Side-chain requirements for a nanobody against linear gramicidin synthase subunit B

A surface that mixes carboxylates with aromatic rings poses a double problem: a binder must compensate the charges it removes from water while fitting closely against their nonpolar neighbours. The site considered here, on linear gramicidin synthase subunit B from Streptomyces (possibly a single domain of it), spread such groups across helices and loops. All structures and binding outcomes described here came from computational prediction, and none was measured.

Target sequence: MTTDAATATAASTTTVDLLVEIFRDVLRLPDLTARTDFYEAGGDSLTAFQITGRLQEVLGADVPVSLVFAYPTPLELAEVVDADYGTA

Starting nanobody: QVQLQESGGGLVQPGGSLRLSCAASGFNSEYATDSWVRQAPGEGREWVSYIRIKFGKTYYADSVKGRFTIARDNVKNTLYLLMDSLKSDDTAVYYCARRQVFLRGGVLLPVILVWGQGTQVTVSS

A model of the two together, with the target as the first chain:
Amino acid sequence: MTTDAATATAASTTTVDLLVEIFRDVLRLPDLTARTDFYEAGGDSLTAFQITGRLQEVLGADVPVSLVFAYPTPLELAEVVDADYGTA
Amino acid sequence: QVQLQESGGGLVQPGGSLRLSCAASGFNSEYATDSWVRQAPGEGREWVSYIRIKFGKTYYADSVKGRFTIARDNVKNTLYLLMDSLKSDDTAVYYCARRQVFLRGGVLLPVILVWGQGTQVTVSS
Repeated sequence: MTTDAATATAASTTTVDLLVEIFRDVLRLPDLTARTDFYEAGGDSLTAFQITGRLQEVLGADVPVSLVFAYPTPLELAEVVDADYGTA
Repeated sequence: QVQLQESGGGLVQPGGSLRLSCAASGFNSEYATDSWVRQAPGEGREWVSYIRIKFGKTYYADSVKGRFTIARDNVKNTLYLLMDSLKSDDTAVYYCARRQVFLRGGVLLPVILVWGQGTQVTVSS
């Protein structure tokens, strides 16, 4: 758990932070940021499926793998998740 | 076998405008990203802007935000960079690049990055 002041309780920052952690875990890149591109980070079909699988568990809804292909950074993907799946 | 060819560079005075074009031969993948990248003398490459082809999402480096516009003509398979309010700091070779993302039977193939040969932009003060 970080102690950075940037962890204050904004809803959109919560989704971005979740996705950064999912991308870091799945892609095994602990320094990955919200702007790191899935393809440039070495993402493939398995890691895309793992990312969406983790999201499905959190959201309780189906998340197609194509969202990672179309929105390949945590920041971009978080915007779609907030827009289409709402806040949890 | 995608090939990219830039054009539209040249010599321009500060405050002037240019439009760069990047003609692509070959098919565009559904999840492709087109980019403009520049390299000034004695410096590393700096990405300037990109556009996600499927949904048109754009991104600009802070150094060009508000002055440059990326656009794409999907029918002509041509990428543009509209550059306004040019400064001497914009002097560089400008490259277009395309990242192709192909699927075969639902499986992601290795990503292909293709570069153009570059076009010179010189802003003389």

Residues were numbered sequentially along each chain, without an antibody numbering scheme. Each variant was made from, and compared with, the best design so far, termed the reference.

1. Arg99His, in the binder's CDR3 loop, was predicted to diminish binding sharply. Arg99 had formed salt bridges with target Asp37 and Glu40 and rested against Tyr39, whereas the variant could not be placed reliably on the target. Histidine is shorter and mostly uncharged at neutral pH, so it probably could not pair with these carboxylates.

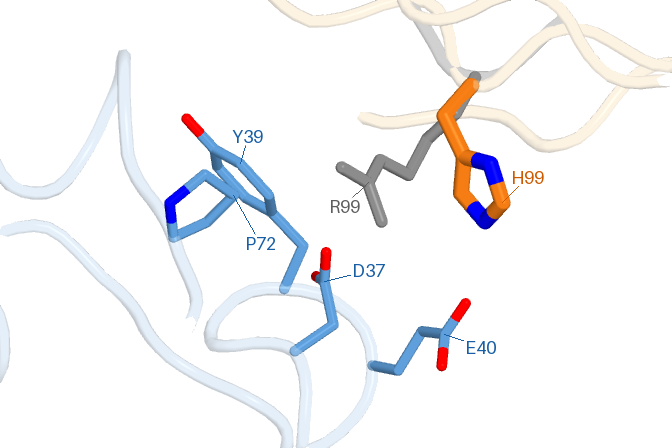
Arg99His overlaid on the reference pose, with the old side chain gray, the new one orange and target Asp37, Tyr39 and Glu40 blue. These views use one predicted model apiece and draw its polar contacts as dashes; only those that persist from model to model count as bonds in the text.

2. In CDR2, Arg52Asn was predicted to diminish binding greatly. The arginine had bridged target Asp37 and Glu76 while lying against Pro72. No dependable arrangement emerged with asparagine, whose neutral amide can form hydrogen bonds but presumably lacked the reach and charge to link these acids.

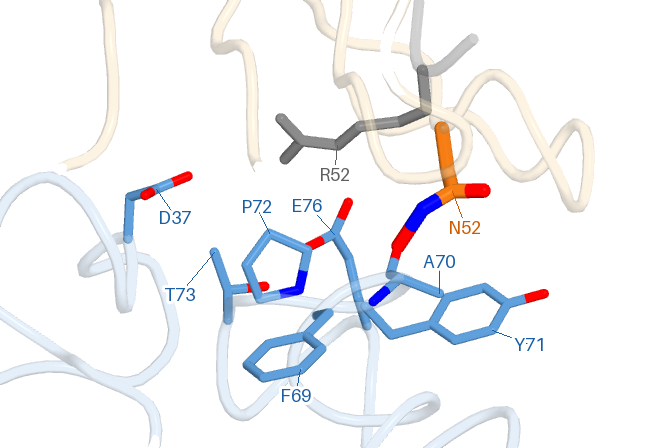
Arg52Asn among target residues including Asp37, Pro72 and Glu76.

3. Tyr59Gln was predicted to leave binding about the same and was not retained. This CDR2 tyrosine had leaned on target Arg35 and hydrogen-bonded to it, while glutamine made no persistent contact. The interaction therefore appeared to contribute little.

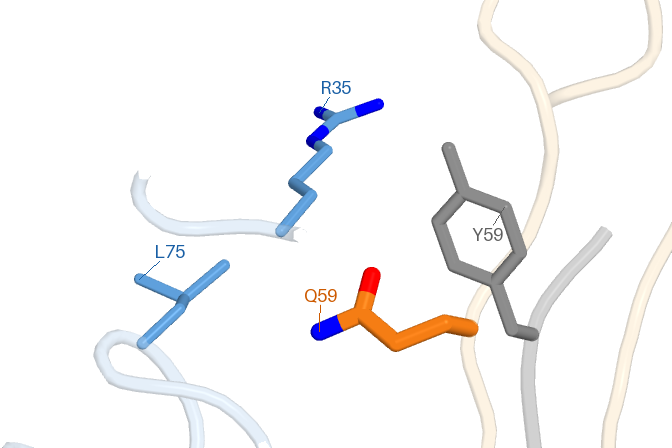
Tyr59Gln with target Arg35 and Leu75.

4. Arg99Ser was predicted to diminish binding severely. A small hydroxyl side chain replaced the cation that had engaged target Asp37 and Glu40, and the binder's position became uncertain. Serine probably forfeited both the charge pairing and the contact with target Tyr39.

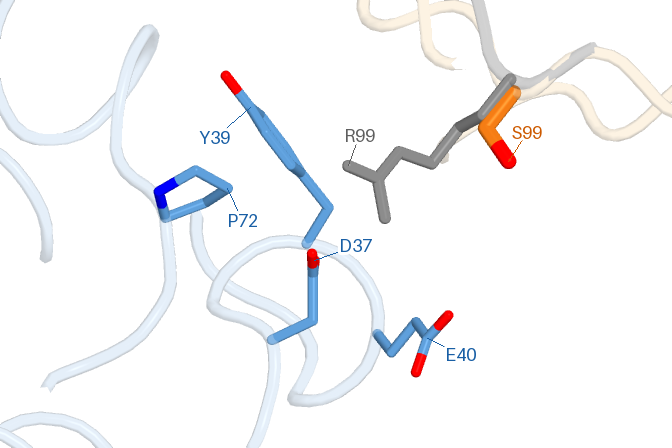
Arg99Ser superimposed on the reference pose near target Asp37, Tyr39 and Glu40.

5. Lys57Ile, in CDR2, was predicted to boost binding, and this variant became the reference. Lysine had formed a salt bridge with target Glu79 and touched Glu76; isoleucine gave up the bridge, kept the Glu76 contact and also met Tyr71. Elsewhere, binder Tyr50 gained a hydrogen bond to target Glu76, binder Tyr59 lost its hydrogen bond to Arg35, and binder Leu108 ceased packing against Ser45. Covering an aromatic ring may have been worth more than the ion pair, although the accompanying shifts could also have contributed.

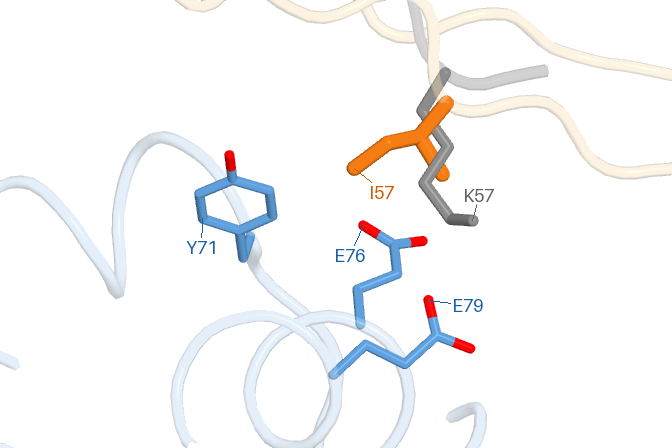
Lys57Ile beside target Tyr71, Glu76 and Glu79.

6. With Ile57 carried forward, Arg99Ile was predicted to diminish binding markedly. No credible complex was obtained. Isoleucine might in principle have covered target Tyr39 as arginine had, but it offered nothing to Asp37 or Glu40, suggesting that nonpolar contact alone was insufficient here.

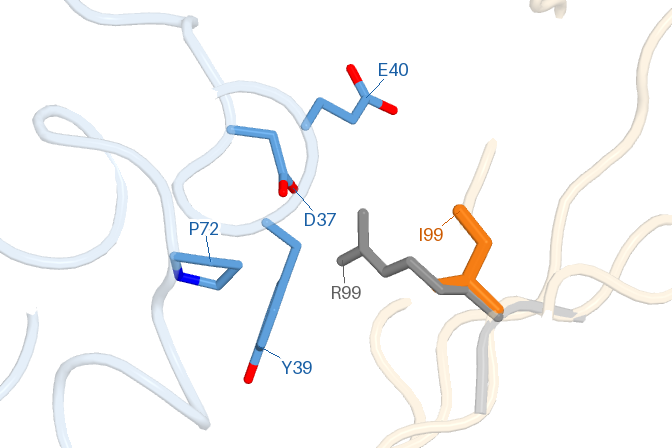
Arg99Ile laid onto the reference pose, with target Asp37, Tyr39 and Glu40.

7. The CDR3 substitution Val111Arg was predicted to diminish binding steeply. Valine had sat against target Tyr39, and the variant had no well-defined placement. Despite the acids nearby, a long, charged side chain may have been hard to accommodate where a compact hydrophobic one had fitted.

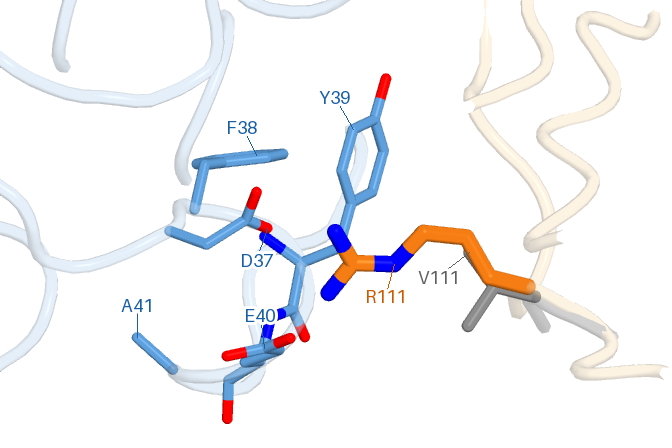
Val111Arg overlaid on the reference pose beside target Asp37, Tyr39 and Glu40.

8. Leu108Val, also in CDR3, was predicted to diminish binding greatly. Leucine had nestled among target Tyr39, Asp44 and Phe69, with a backbone hydrogen bond to Ser45. The variant's contacts could not be assigned with confidence, but valine, shorter and branched nearer the backbone, probably filled this space poorly.

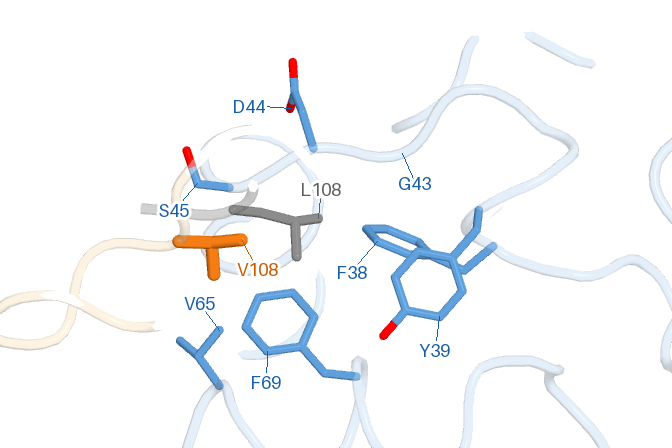
Leu108Val among target Tyr39, Asp44, Ser45 and Phe69.

9. Leu108Asn was predicted to diminish binding strongly, leaving the geometry of the complex unresolved. Asparagine resembles leucine in outline but is polar. Placing its amide between target Tyr39 and Phe69 would probably have cost hydration without restoring the hydrophobic contact.

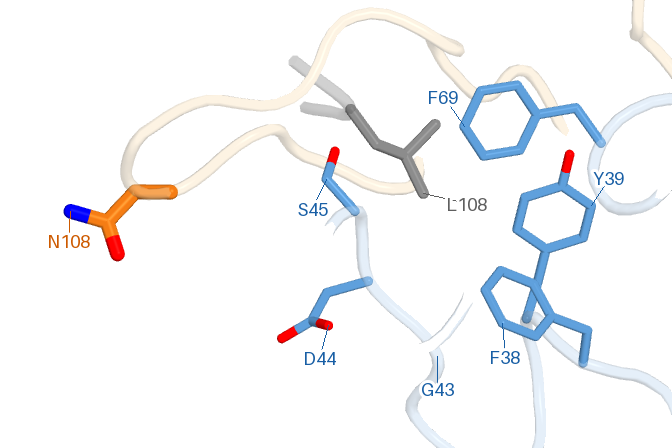
Leu108Asn superimposed on the reference pose, with target Tyr39, Ser45 and Phe69.

10. Arg52Lys was predicted to diminish binding sharply. Although the positive charge remained, the binder found no reliable orientation. Spanning target Asp37 and Glu76 thus seemed to require arginine's broad, planar guanidinium group, which donates hydrogen bonds over a wider area than lysine's amine.

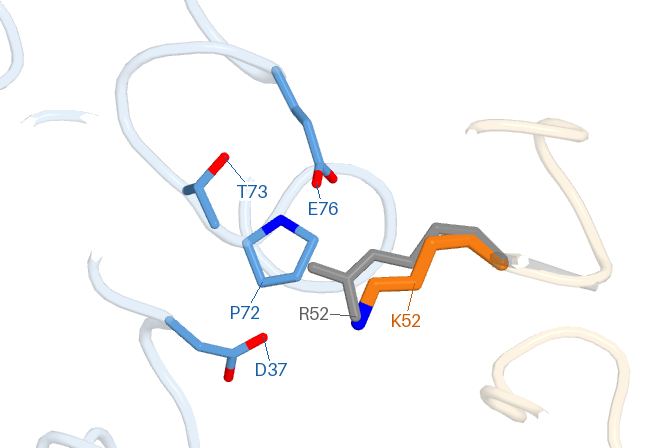
Arg52Lys laid onto the reference pose near target Asp37, Pro72 and Glu76.

11. Leu108Ala was predicted to diminish binding severely. Alanine removed most of the hydrocarbon that had met target Tyr39 and Phe69, and no convincing complex resulted. The backbone could in principle still have bonded to target Ser45, which pointed to the leucine side chain as the missing element.

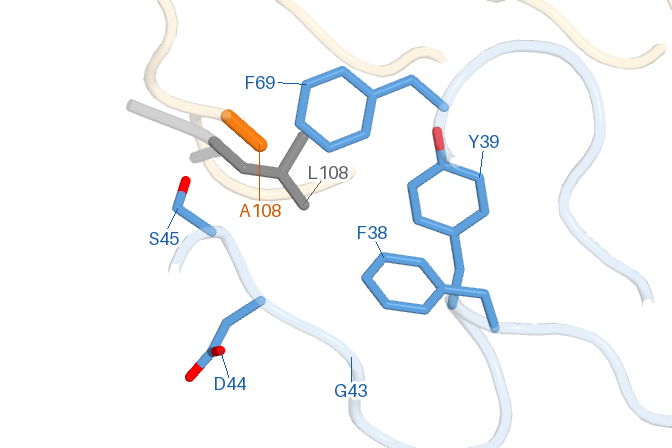
Leu108Ala overlaid on the reference pose among target Tyr39, Ser45 and Phe69.

12. With Val107Ile, predicted binding was essentially unchanged, and the reference kept valine. Both side chains at this CDR3 position only grazed target Ser45, so the added carbon apparently found no useful surface to cover.

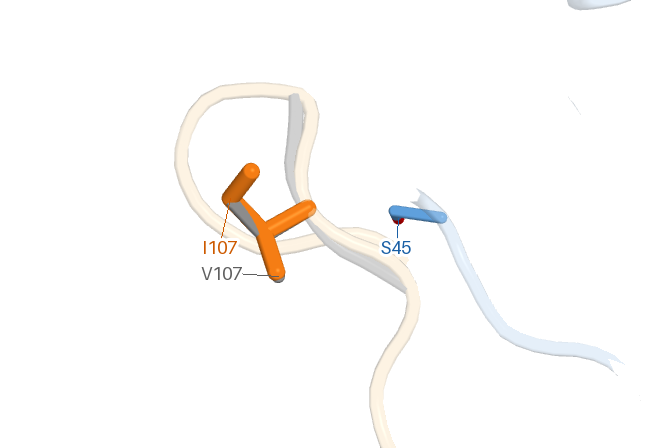
Val107Ile next to target Ser45.

13. Arg52Tyr was predicted to diminish binding markedly, and the variant's contacts were indeterminate. An aromatic ring could conceivably have lain against target Pro72, but a neutral phenol could not reproduce the salt bridges to Asp37 and Glu76, whose loss was the likely cause.

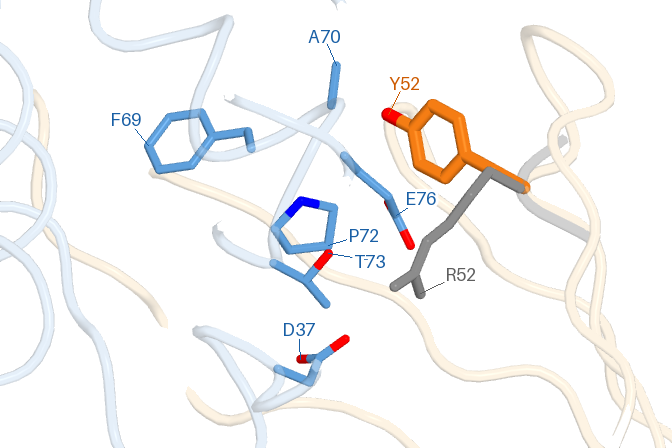
Arg52Tyr superimposed on the reference pose, with target Asp37, Pro72 and Glu76.

14. In CDR1, Tyr31Val was predicted to diminish binding greatly. Tyrosine had covered the helical target residues Phe69 and Ala70; with valine, no trustworthy binding mode appeared. The smaller side chain probably lacked the reach and flat surface needed for this patch.

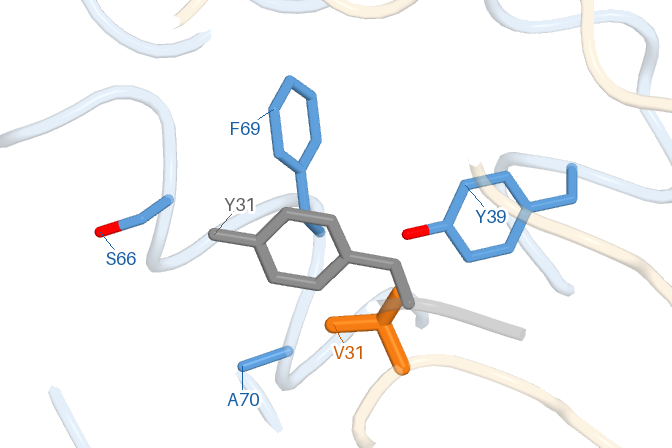
Tyr31Val near target Ser66, Phe69 and Ala70.

15. Leu108Phe was predicted to diminish binding strongly. Hydrophobic character was preserved, yet the binder could not be positioned with confidence. The rigid ring may have crowded the space bounded by target Tyr39, Asp44 and Phe69. Together with the smaller and polar replacements, this suggested a requirement for both leucine's shape and its nonpolar character.

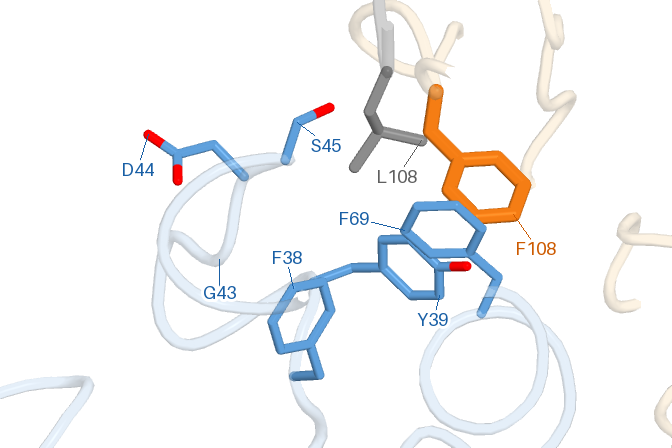
Leu108Phe laid onto the reference pose among target Tyr39, Asp44 and Phe69.

16. Phe55Thr, in CDR2, was predicted to boost binding and was carried forward. Threonine touched target Ala70 and Tyr71, just as phenylalanine had, while the hydrogen bond from binder Tyr50 to target Glu76 disappeared. These contacts did not explain the gain, although a smaller side chain may have let the loop settle more easily.

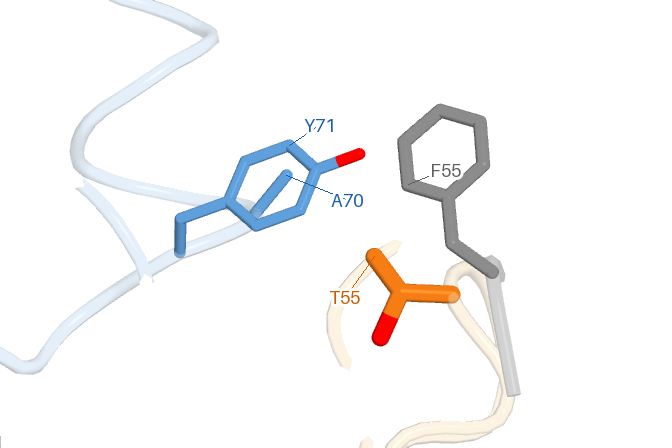
Phe55Thr beside target Ala70 and Tyr71.

The best design of the series was Phe55Thr/Lys57Ile. Its predicted binding was far better than that of the starting nanobody, though its interface was modelled with only moderate confidence.

Final sequence: QVQLQESGGGLVQPGGSLRLSCAASGFNSEYATDSWVRQAPGEGREWVSYIRIKTGITYYADSVKGRFTIARDNVKNTLYLLMDSLKSDDTAVYYCARRQVFLRGGVLLPVILVWGQGTQVTVSS

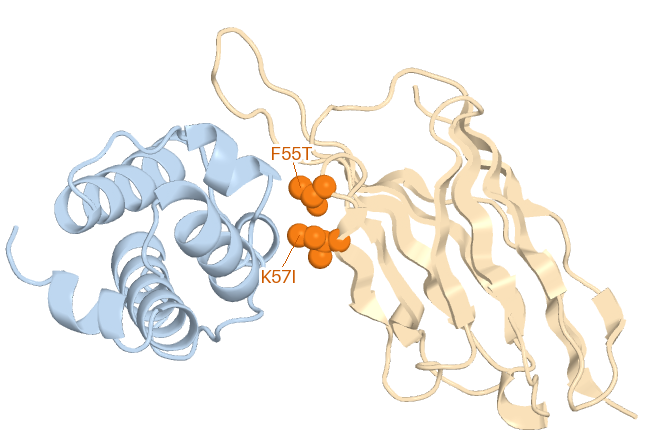
The whole final complex, with the target pale blue, the binder pale orange and the Phe55Thr/Lys57Ile side chains as orange spheres.

Overall, the predictions favored a binder that met target Asp37, Glu40 and Glu76 with arginines at positions 52 and 99, and covered target Tyr39 and Phe69 with well-fitted nonpolar groups: leucine at 108, tyrosine at 31 and valine at 111. The last two preferences each rested on a single substitution, and binder Val101 and Leu103 touched the same aromatic patch but were never varied. Near target Tyr71, isoleucine was preferred to lysine at binder position 57, and threonine to phenylalanine at 55, while positions 59 and 107 tolerated the changes tried. The predictions argued against replacing either arginine, even with lysine at 52, against shrinking Tyr31 to valine or placing a long cation at 111, and against making Leu108 smaller, larger or polar.